# Editing a minibinder against a DUF4939 domain-containing protein

The surface covered by the binder ran along a leucine-rich helix of the target and across neighboring helices and loops, mixing nonpolar patches with polar and charged side chains. The target was a DUF4939 domain-containing protein from Oryzias latipes, possibly a single domain of it, and the binder was a two-helix, 65-residue miniprotein. All structures and binding outcomes here came from computation, and none was measured.

Target sequence: MTERTGHTPDPADPEGLRYAVKQQGIALGRQADALSQVASAQQELFQRLDGLTQSLMDLTGQMAPPAAPLSPEPFHGDVEACGGFLLQCRLLFQQAPRYYNSDLSKITLIINSLRYKALQWAQAFLTTNPVTHLSYEHFIEEFKLNTKNGYYTKNSSQ

Starting binder: MNAYEVLFEAEAVRLISEYFFKEVAPKVSVEEQLEFLKEMSSIVDFLEEEYVKADAEERARRGLN

A model of the two together, with the target as the first chain:
């Protein structure tokens, strides 16, 4: 008869296989739950944004147009405009500190205010530096460096 | 925040969220995707509260002088 002594359990034997299949099933269940959570939260987020946007369009349509700009002047990447743009952002952070209370909310304002080459840079940067782990300070340092380095040649060649 | 400012920020949240799921999400873990969604949900919570305030202020200006 087959002897079952003297060896550690072979992962390929029936008991080792049942354990492996059980562990795989647990892992698959966790992965399915996580994917379901992402799908549900993503759908909910965009549904909330759609409803909020519609409500705000209805509300602002009843109001007089604003007399002054409500957001930073869009930034295209010109070195000469960078200081003024960042000043406008800092003033907005001071005016609405309950909203601009996180790195993400501050970065979000800046991204929505970027255009052309500045926006292109930010999109590329965020691809390699996920926004969920990005500090405002680090983003601003890289933003300033890219503006200075990227547009020095533009003035001389154009 | 006035209603125009809330609208601007709602559009900003949409922009960065659309970019995230198009270009970043395929390259990061599901846990990081959930973290992003949690943070965006918090921002939307705040904007919804600001909308309620802005709406109430506009109604008061029209109805109460």
């Amino acid at each position: 008869m087959t002897e079952r002594t003297g060896h550690t359990p072979d992962p390929a034997d029936p008991e080792g296989l049942r354990y492996a299949v059980k562990q795989q099933g647990i892992a698959l269940g966790r992965q399915a739950d996580a994917l379901s959570q992402v799908a549900s939260a993503q759908q909910e987020l965009f549904q909330r944004l759609d409803g909020l946007t519609q409500s705000l369009m209805d509300l602002t349509g009843q109001m007089a147009p604003p007399a002054a700009p409500l957001s930073p002047e869009p930034f295209h990447g010109d070195v000469e405009a960078c200081g003024g743009f960042l000043l406008q952002c800092r003033l907005l952070f001071q005016q609405a500190p309950r909203y601009y209370n996180s790195d993400l909310s501050k970065i979000t304002l800046i991204i929505n205010s970027l255009r052309y080459k500045a926006l292109q840079w930010a999109q590329a940067f965020l691809t390699t530096n996920p926004v969920t782990h990005l500090s405002y300070e680090h983003f601003i340092e890289e933003f300033k460096l890219n503006t200075k380095n990227g547009y020095y040649t533009k003035n001389s060649s154009q | 925040m006035n209603a125009y400012e809330v609208l601007f920020e709602a559009e900003a949240v949409r922009l960065i969220s659309e970019y995230f799921f198009k270009e970043v999400a395929p390259k990061v873990s599901v846990e990081e995707q959930l973290e992003f969604l949690k943070e965006m949900s918090s921002i939307v919570d705040f904007l919804e509260e600001e909308y309620v305030k802005a709406d109430a202020e506009e109604r008061a200006r029209r109805g109460l002088n």

A script chose the edits, all in the binder. Each variant was built on and compared with the template, the best design up to that point.

## Glutamate 9 to proline, alanine 12 to serine

Predicted affinity was higher with this pair, and the variant became the template. Glu9 had hydrogen-bonded to target Tyr99 and Tyr100, whereas proline kept only packing against Tyr99. Ala12 had rested on target Asn112, and serine added a hydrogen bond to it while also reaching Thr108. A small hydroxyl plausibly suited this polar spot, although the two edits were never separated.

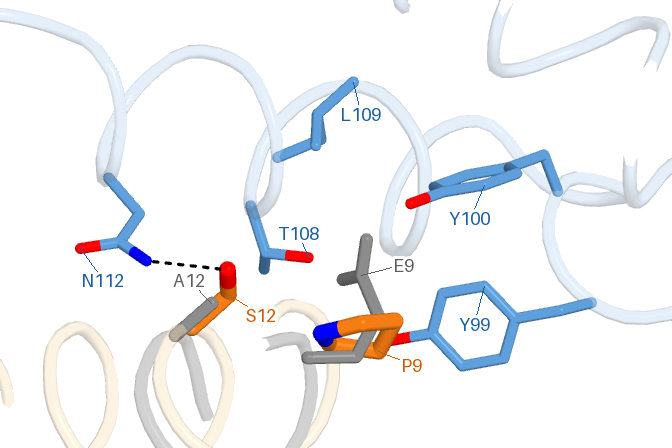
Glutamate 9 to proline and alanine 12 to serine near target Tyr99, Tyr100, Thr108 and Asn112, with old side chains gray, new ones orange and target residues blue. These views use one predicted model apiece and draw its polar contacts as dashes; some don't hold up in repeat predictions, and the text doesn't count them.

## Glutamate 5 to phenylalanine, serine 12 to asparagine

This variant ranked far lower, and the binder shifted on the target. Glu5 had grazed target Leu70, but phenylalanine found no lasting partner. Asn12 lost serine's contacts with target Thr108 and Asn112, including the hydrogen bond, and only brushed Leu49. The larger amide may have fitted poorly where serine sat.

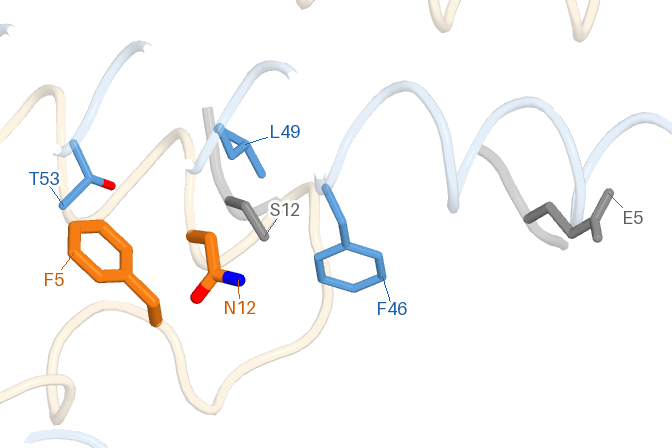
Serine 12 to asparagine and glutamate 5 to phenylalanine near target Phe46, Leu49 and Thr53, with the old binder overlaid on the new pose.

## Valine 6 to leucine, proline 9 to isoleucine, glutamate 11 to aspartate, glutamate 58 to leucine

Predicted affinity decreased. Leu6 stayed on target Leu56, Asp11 traded a faint touch on Asn112 for one on Thr53, and Leu58 added Gln62 to its predecessor's contacts with Leu59 and Met63. However, both Ile9 and binder Met1 lost hold of target Tyr99, which may have outweighed the added packing.

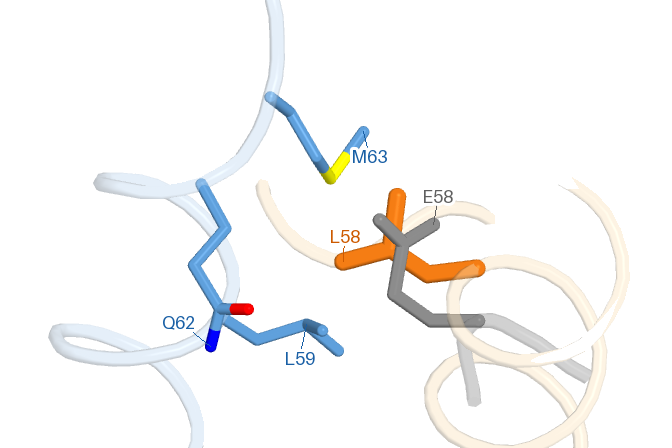
Glutamate 58 to leucine beside target Leu59, Gln62 and Met63.

## Glutamate 5 to lysine, phenylalanine 21 to leucine, leucine 37 to phenylalanine, valine 44 to methionine

The combination ranked lower. Lys5 still grazed target Leu70, and Phe37 kept leucine's partners, Val38, Ala41, Gln42 and Leu45. Leu21 added target Phe46, while Met44 added Leu45 and Leu52. These contacts did not explain the decline, though binder Met1 came away from target Ala96 and Tyr99.

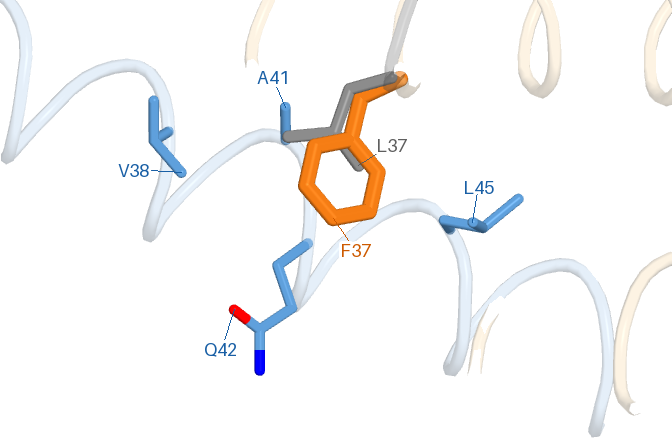
Leucine 37 to phenylalanine against target Val38, Ala41, Gln42 and Leu45.

## Tyrosine 19 to methionine

This single edit increased predicted affinity and was carried forward. Tyrosine had hydrogen-bonded to target Thr127 and the backbone of Gln123. Methionine gave up those bonds, stayed against Gln123 and reached Ile111. A flexible, nonpolar side chain apparently suited the space beside that isoleucine better than a rigid ring with a hydroxyl.

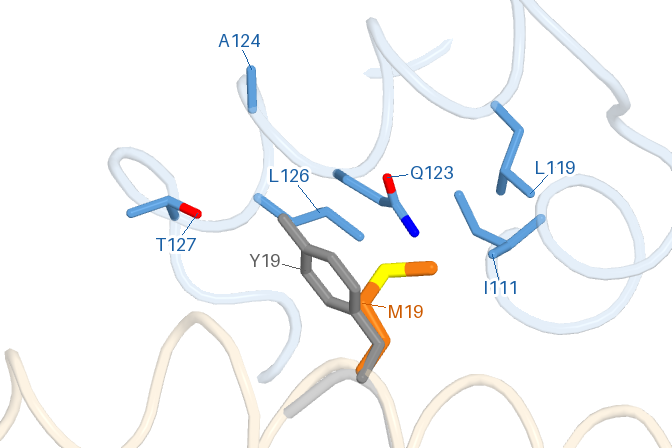
Tyrosine 19 to methionine among target Ile111, Gln123, Leu126 and Thr127.

## Arginine 14 to tyrosine, glutamate 23 to asparagine, valine 30 to alanine, isoleucine 43 to leucine

The variant ranked higher, so all four edits entered the template. Arg14 had formed a salt bridge with target Asp50 and a hydrogen bond to the Leu49 backbone, whereas tyrosine lay against Phe46 and Leu49. Leu43 added target Ser105 to contacts with Tyr99 and Leu104. Asn23 still skimmed target Thr127, and Ala30 remained on Ala34 and Leu35. Covering a nonpolar patch with an aromatic ring was a plausible benefit, but no edit was tested alone.

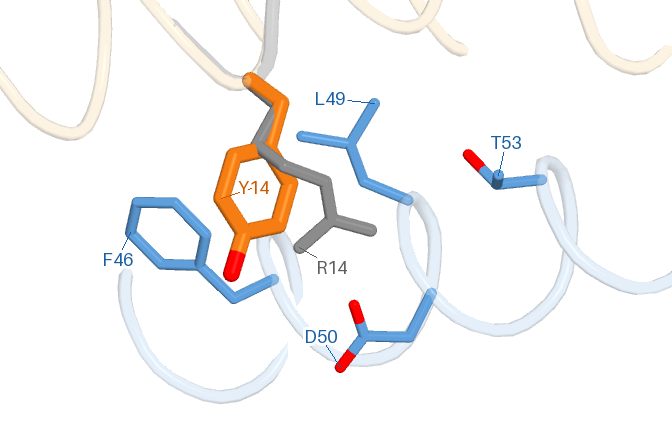
Arginine 14 to tyrosine near target Phe46, Leu49, Asp50 and Thr53.

## Phenylalanine 8 to valine, asparagine 23 to histidine, aspartate 45 to glutamine, leucine 47 to asparagine

Predicted affinity was far lower, and no reliable placement of the binder emerged. In the template, Phe8 had nestled among target Ser71, Pro72, Leu109 and Asn112, and Asn23 had skimmed Thr127. Asp45 had paired with target Arg48, and Leu47 had leaned on Tyr99. Removing a ring, a charge and a nonpolar contact together left several possible causes.

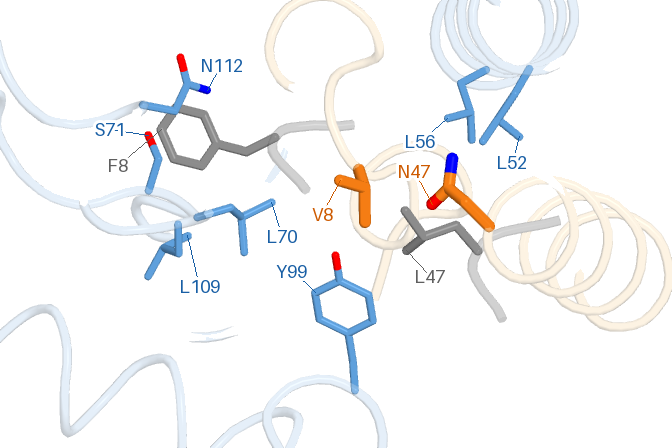
Phenylalanine 8 to valine and leucine 47 to asparagine, overlaid on the template's pose near target Ser71, Tyr99, Leu109 and Asn112.

## Leucine 47 to tyrosine, glutamate 48 to leucine

These edits caused a large decrease in predicted affinity. Leu48 lost glutamate's salt bridge to target Arg48 and hardly met Leu52. Tyr47 stayed on target Tyr99, but binder Leu43 lost its contact there. The bulkier ring may have disturbed packing around Tyr99, though its effect was not isolated from the lost charge.

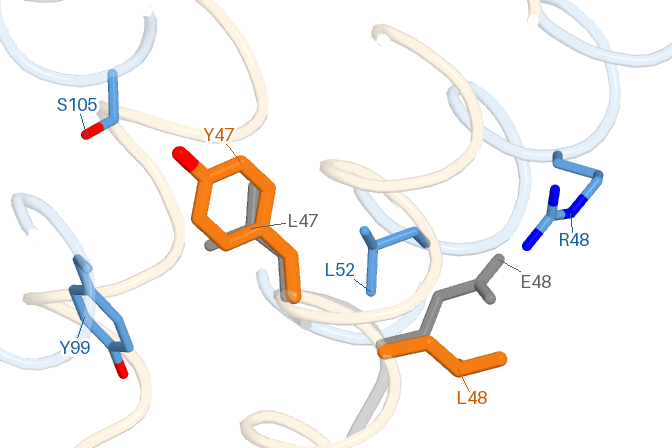
Leucine 47 to tyrosine and glutamate 48 to leucine near target Arg48, Leu52, Tyr99 and Ser105.

## Valine 24 to threonine

Predicted affinity was essentially unchanged, and the template stayed. Valine had brushed target Leu126 and Thr127, while threonine hydrogen-bonded to the Leu126 backbone. At this lightly engaged position, the new bond may merely have replaced one with water.

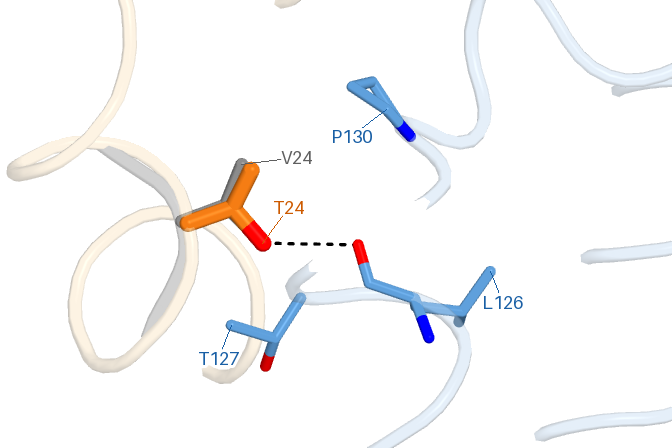
Valine 24 to threonine beside target Leu126, Thr127 and Pro130.

## Leucine 15 to isoleucine, leucine 34 to alanine

This variant ranked about level with the template and was not kept. Ile15 retained target Asn112 but lost Ile111, while binder Glu11 gained a hydrogen bond to Asn112. Binder Leu34 had covered target Ala34, Gln37 and Val38, and alanine only grazed Val38. Neither leucine appeared essential.

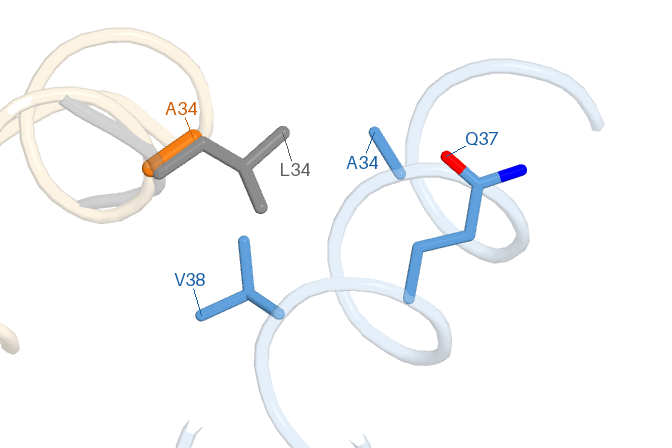
Binder leucine 34 to alanine opposite target Ala34, Gln37 and Val38.

## Lysine 27 to histidine

The ranking hardly moved, and the edit was left behind. Lysine had rested against target Thr127, which histidine only just reached. That contact, near the end of the binder's first helix, probably contributed little.

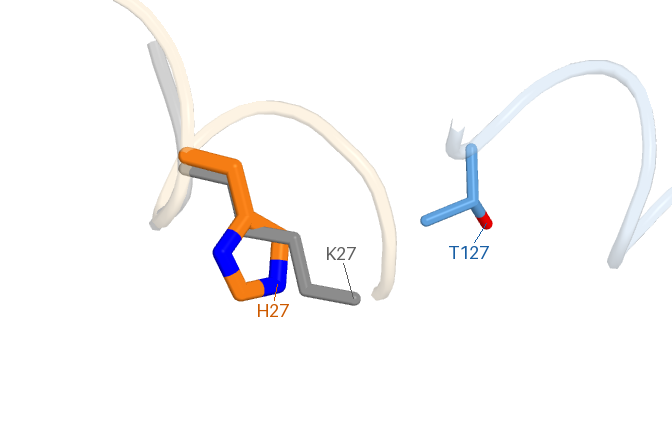
Lysine 27 to histidine next to target Thr127.

## Methionine 40 to glutamine

Predicted affinity decreased sharply with this one edit. Methionine, in the second helix, had spanned target Leu45 and Leu104. Glutamine kept only Leu45, and binder Ile16 also lost target Val131. The two side chains are similar in length, so the likely cost was placing a polar amide between leucines that could offer it no side-chain hydrogen bonds.

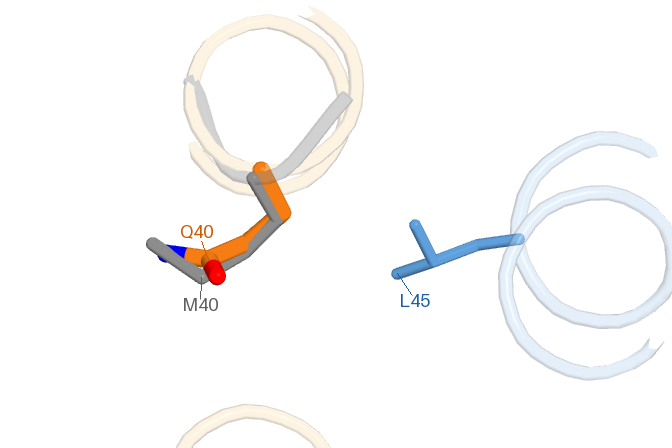
Methionine 40 to glutamine by target Leu45, with the old binder overlaid on the new pose.

## Phenylalanine 8 to tyrosine, proline 9 to alanine, methionine 19 to glutamine, leucine 34 to asparagine

The set ranked far lower. Tyr8 left phenylalanine's site around target Pro72 and Leu109 and met Ala96 instead. Ala9 lost target Tyr99, and Gln19 lost Ile111 and Gln123. Asn34 gained hydrogen bonds to the backbone of target Ala34 and Val38, which evidently did not compensate. Added polarity at positions 8 and 19 may have disfavored their nonpolar contacts.

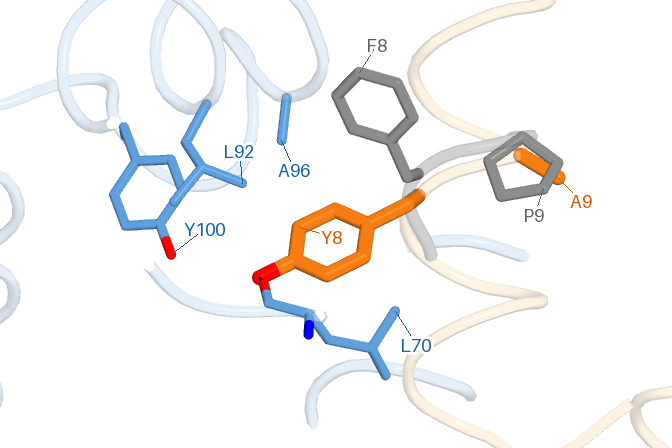
Phenylalanine 8 to tyrosine and proline 9 to alanine near target Leu70, Leu92, Ala96 and Tyr100, with the old binder overlaid on the new pose.

## Serine 17 to glutamine, glutamate 31 to valine, leucine 34 to isoleucine, glutamate 35 to tyrosine

Predicted affinity was much lower, and the binder could not be placed with confidence. Ser17 had sat against target Phe46, and Leu34 against Ala34, Gln37 and Val38. Glu31 had only brushed target Ala34, as Glu35 had Thr132 and His133. Crowding by glutamine at Phe46 was conceivable, but no new contacts were available to support it.

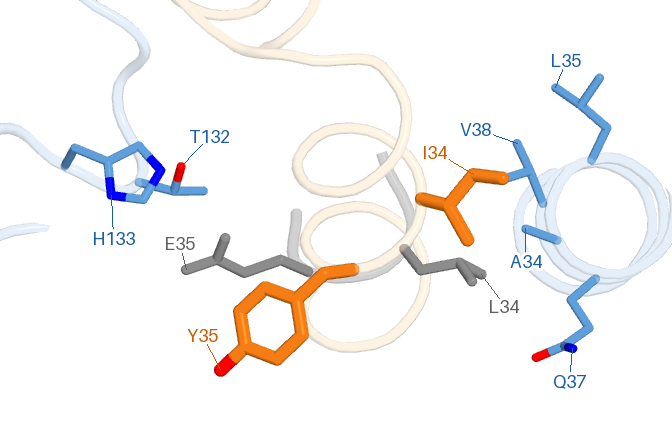
Leucine 34 to isoleucine and glutamate 35 to tyrosine, overlaid on the template's pose near target Ala34, Val38, Thr132 and His133.

## Tyrosine 4 to valine, leucine 43 to tyrosine

This pair ranked far below the template. Tyr4 had packed along the target loop from Met63 to Leu70 and hydrogen-bonded to the backbone of Thr60, Met63 and Ala64. Valine, short and lacking a hydroxyl, kept only packing on Thr60, Pro66 and Leu70. Tyr43 bonded to the target Tyr99 backbone but lost leucine's packing on Tyr99 and Leu104. Either change could have been costly.

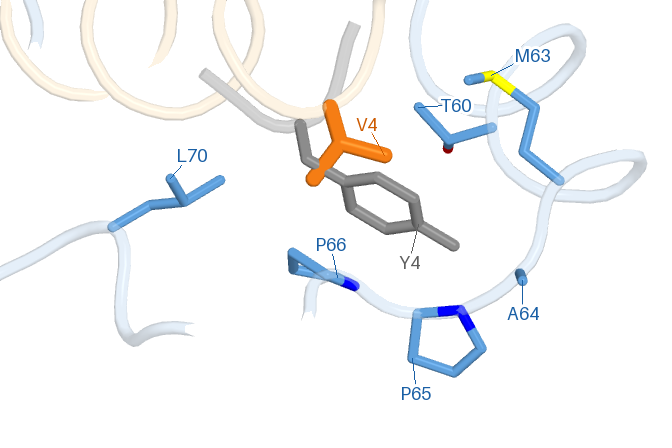
Tyrosine 4 to valine beside target Thr60, Met63, Ala64, Pro65, Pro66 and Leu70.

## Leucine 43 to alanine, leucine 47 to methionine

Predicted affinity was lower. Ala43 lost target Leu104 and Ser105 and scarcely reached Tyr99. Met47 kept target Tyr99 and added Leu52, while binder Glu48 lost Leu52. The space vacated at position 43 seemed the likelier cause.

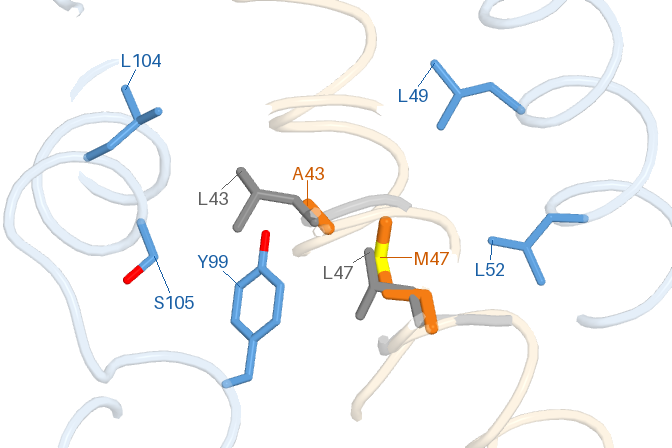
Leucine 43 to alanine and leucine 47 to methionine near target Leu52, Tyr99, Leu104 and Ser105.

## Glutamate 5 to threonine, leucine 34 to aspartate

The variant ranked much lower and had no dependable bound arrangement. Glu5 had contacted target Leu70, and Leu34 had faced Ala34, Gln37 and Val38. Since alanine had been tolerated at binder position 34, a charge beside this largely nonpolar patch was more suspect than lost bulk. Threonine could also have contributed.

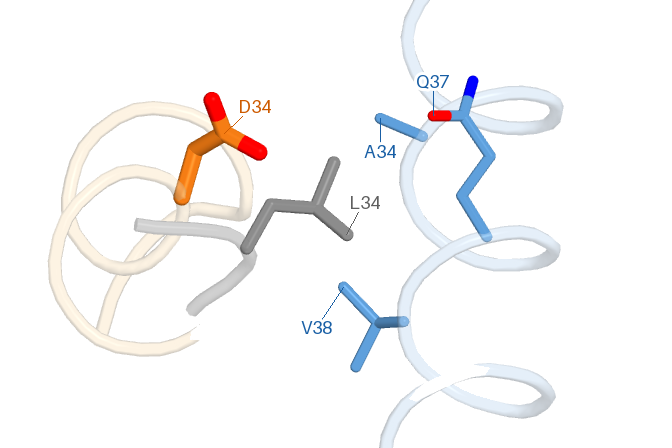
Leucine 34 to aspartate, overlaid on the template's pose near target Ala34, Gln37 and Val38.

## Leucine 15 to valine, glutamate 48 to lysine

Predicted affinity held roughly steady, and the template was retained. Val15 kept target Asn112 and lost Ile111, as isoleucine had. Lys48 gave up the salt bridge to target Arg48 and only skimmed Leu52. That bridge therefore looked dispensable, which cast more suspicion on tyrosine 47 in the earlier variant containing leucine 48.

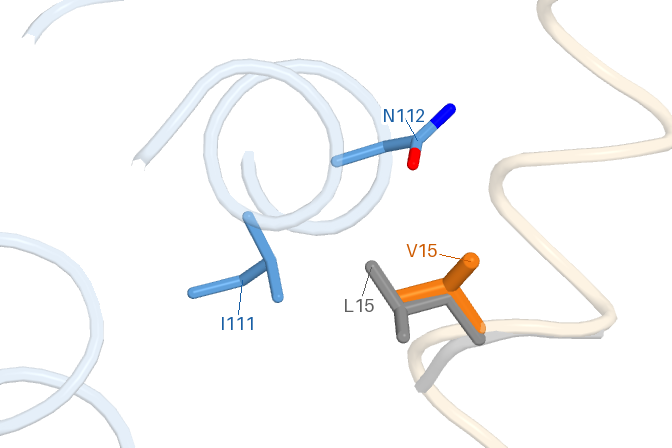
Leucine 15 to valine beside target Ile111 and Asn112.

## Glutamate 18 to arginine, serine 42 to aspartate

The variant ranked about the same and was not adopted. Arg18 lay against target Phe46 as glutamate had, suggesting that the contact did not depend on the sign of the charge. Neither serine nor aspartate at position 42 made lasting contact with the target.

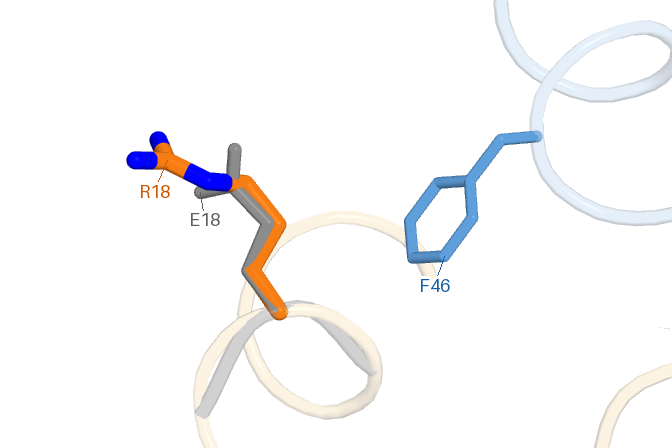
Glutamate 18 to arginine against target Phe46.

## The final design and what the target wants

The best design carried Pro9, Ser12, Tyr14, Met19, Asn23, Ala30 and Leu43. It ranked far higher than the starting binder, with a confidently predicted interface.

Final binder: MNAYEVLFPAESVYLISEMFFKNVAPKVSAEEQLEFLKEMSSLVDFLEEEYVKADAEERARRGLN

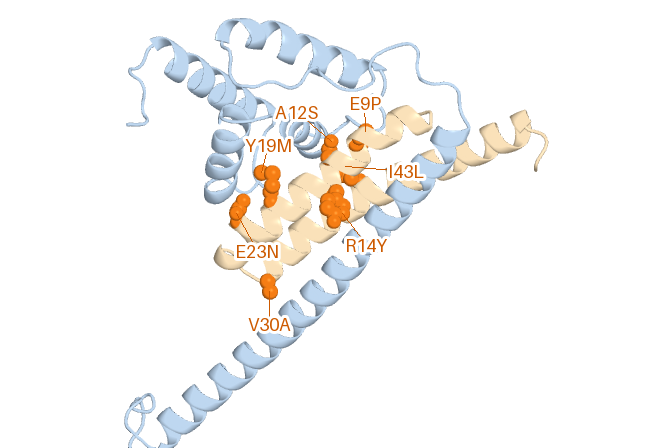
The final complex, with the target pale blue, the binder pale orange and side chains that differ from the start as orange spheres.

The predictions favored well-fitted nonpolar packing over additional polar bonds. The clearest evidence came from single edits: binder Met40 between target Leu45 and Leu104 ranked far above glutamine, and binder Met19 beside target Ile111 ranked above tyrosine.

Less directly, combined edits favored binder Tyr4 along the target's Met63 loop, Phe8 by target Pro72 and Leu109, and Tyr14 over target Phe46 and Leu49. They also supported a small hydroxyl at binder position 12 facing target Asn112, and Pro9, Leu43 and Leu47 around target Tyr99. Binder positions 15, 18, 24, 27, 42 and 48 tolerated at least some substitutions.

The predictions argued most firmly against a polar amide at binder position 40. More tentatively, they disfavored shrinking the aromatics at 4 and 8, enlarging Ser12, putting alanine at 43 or tyrosine at 43 or 47, and placing a negative charge at 34.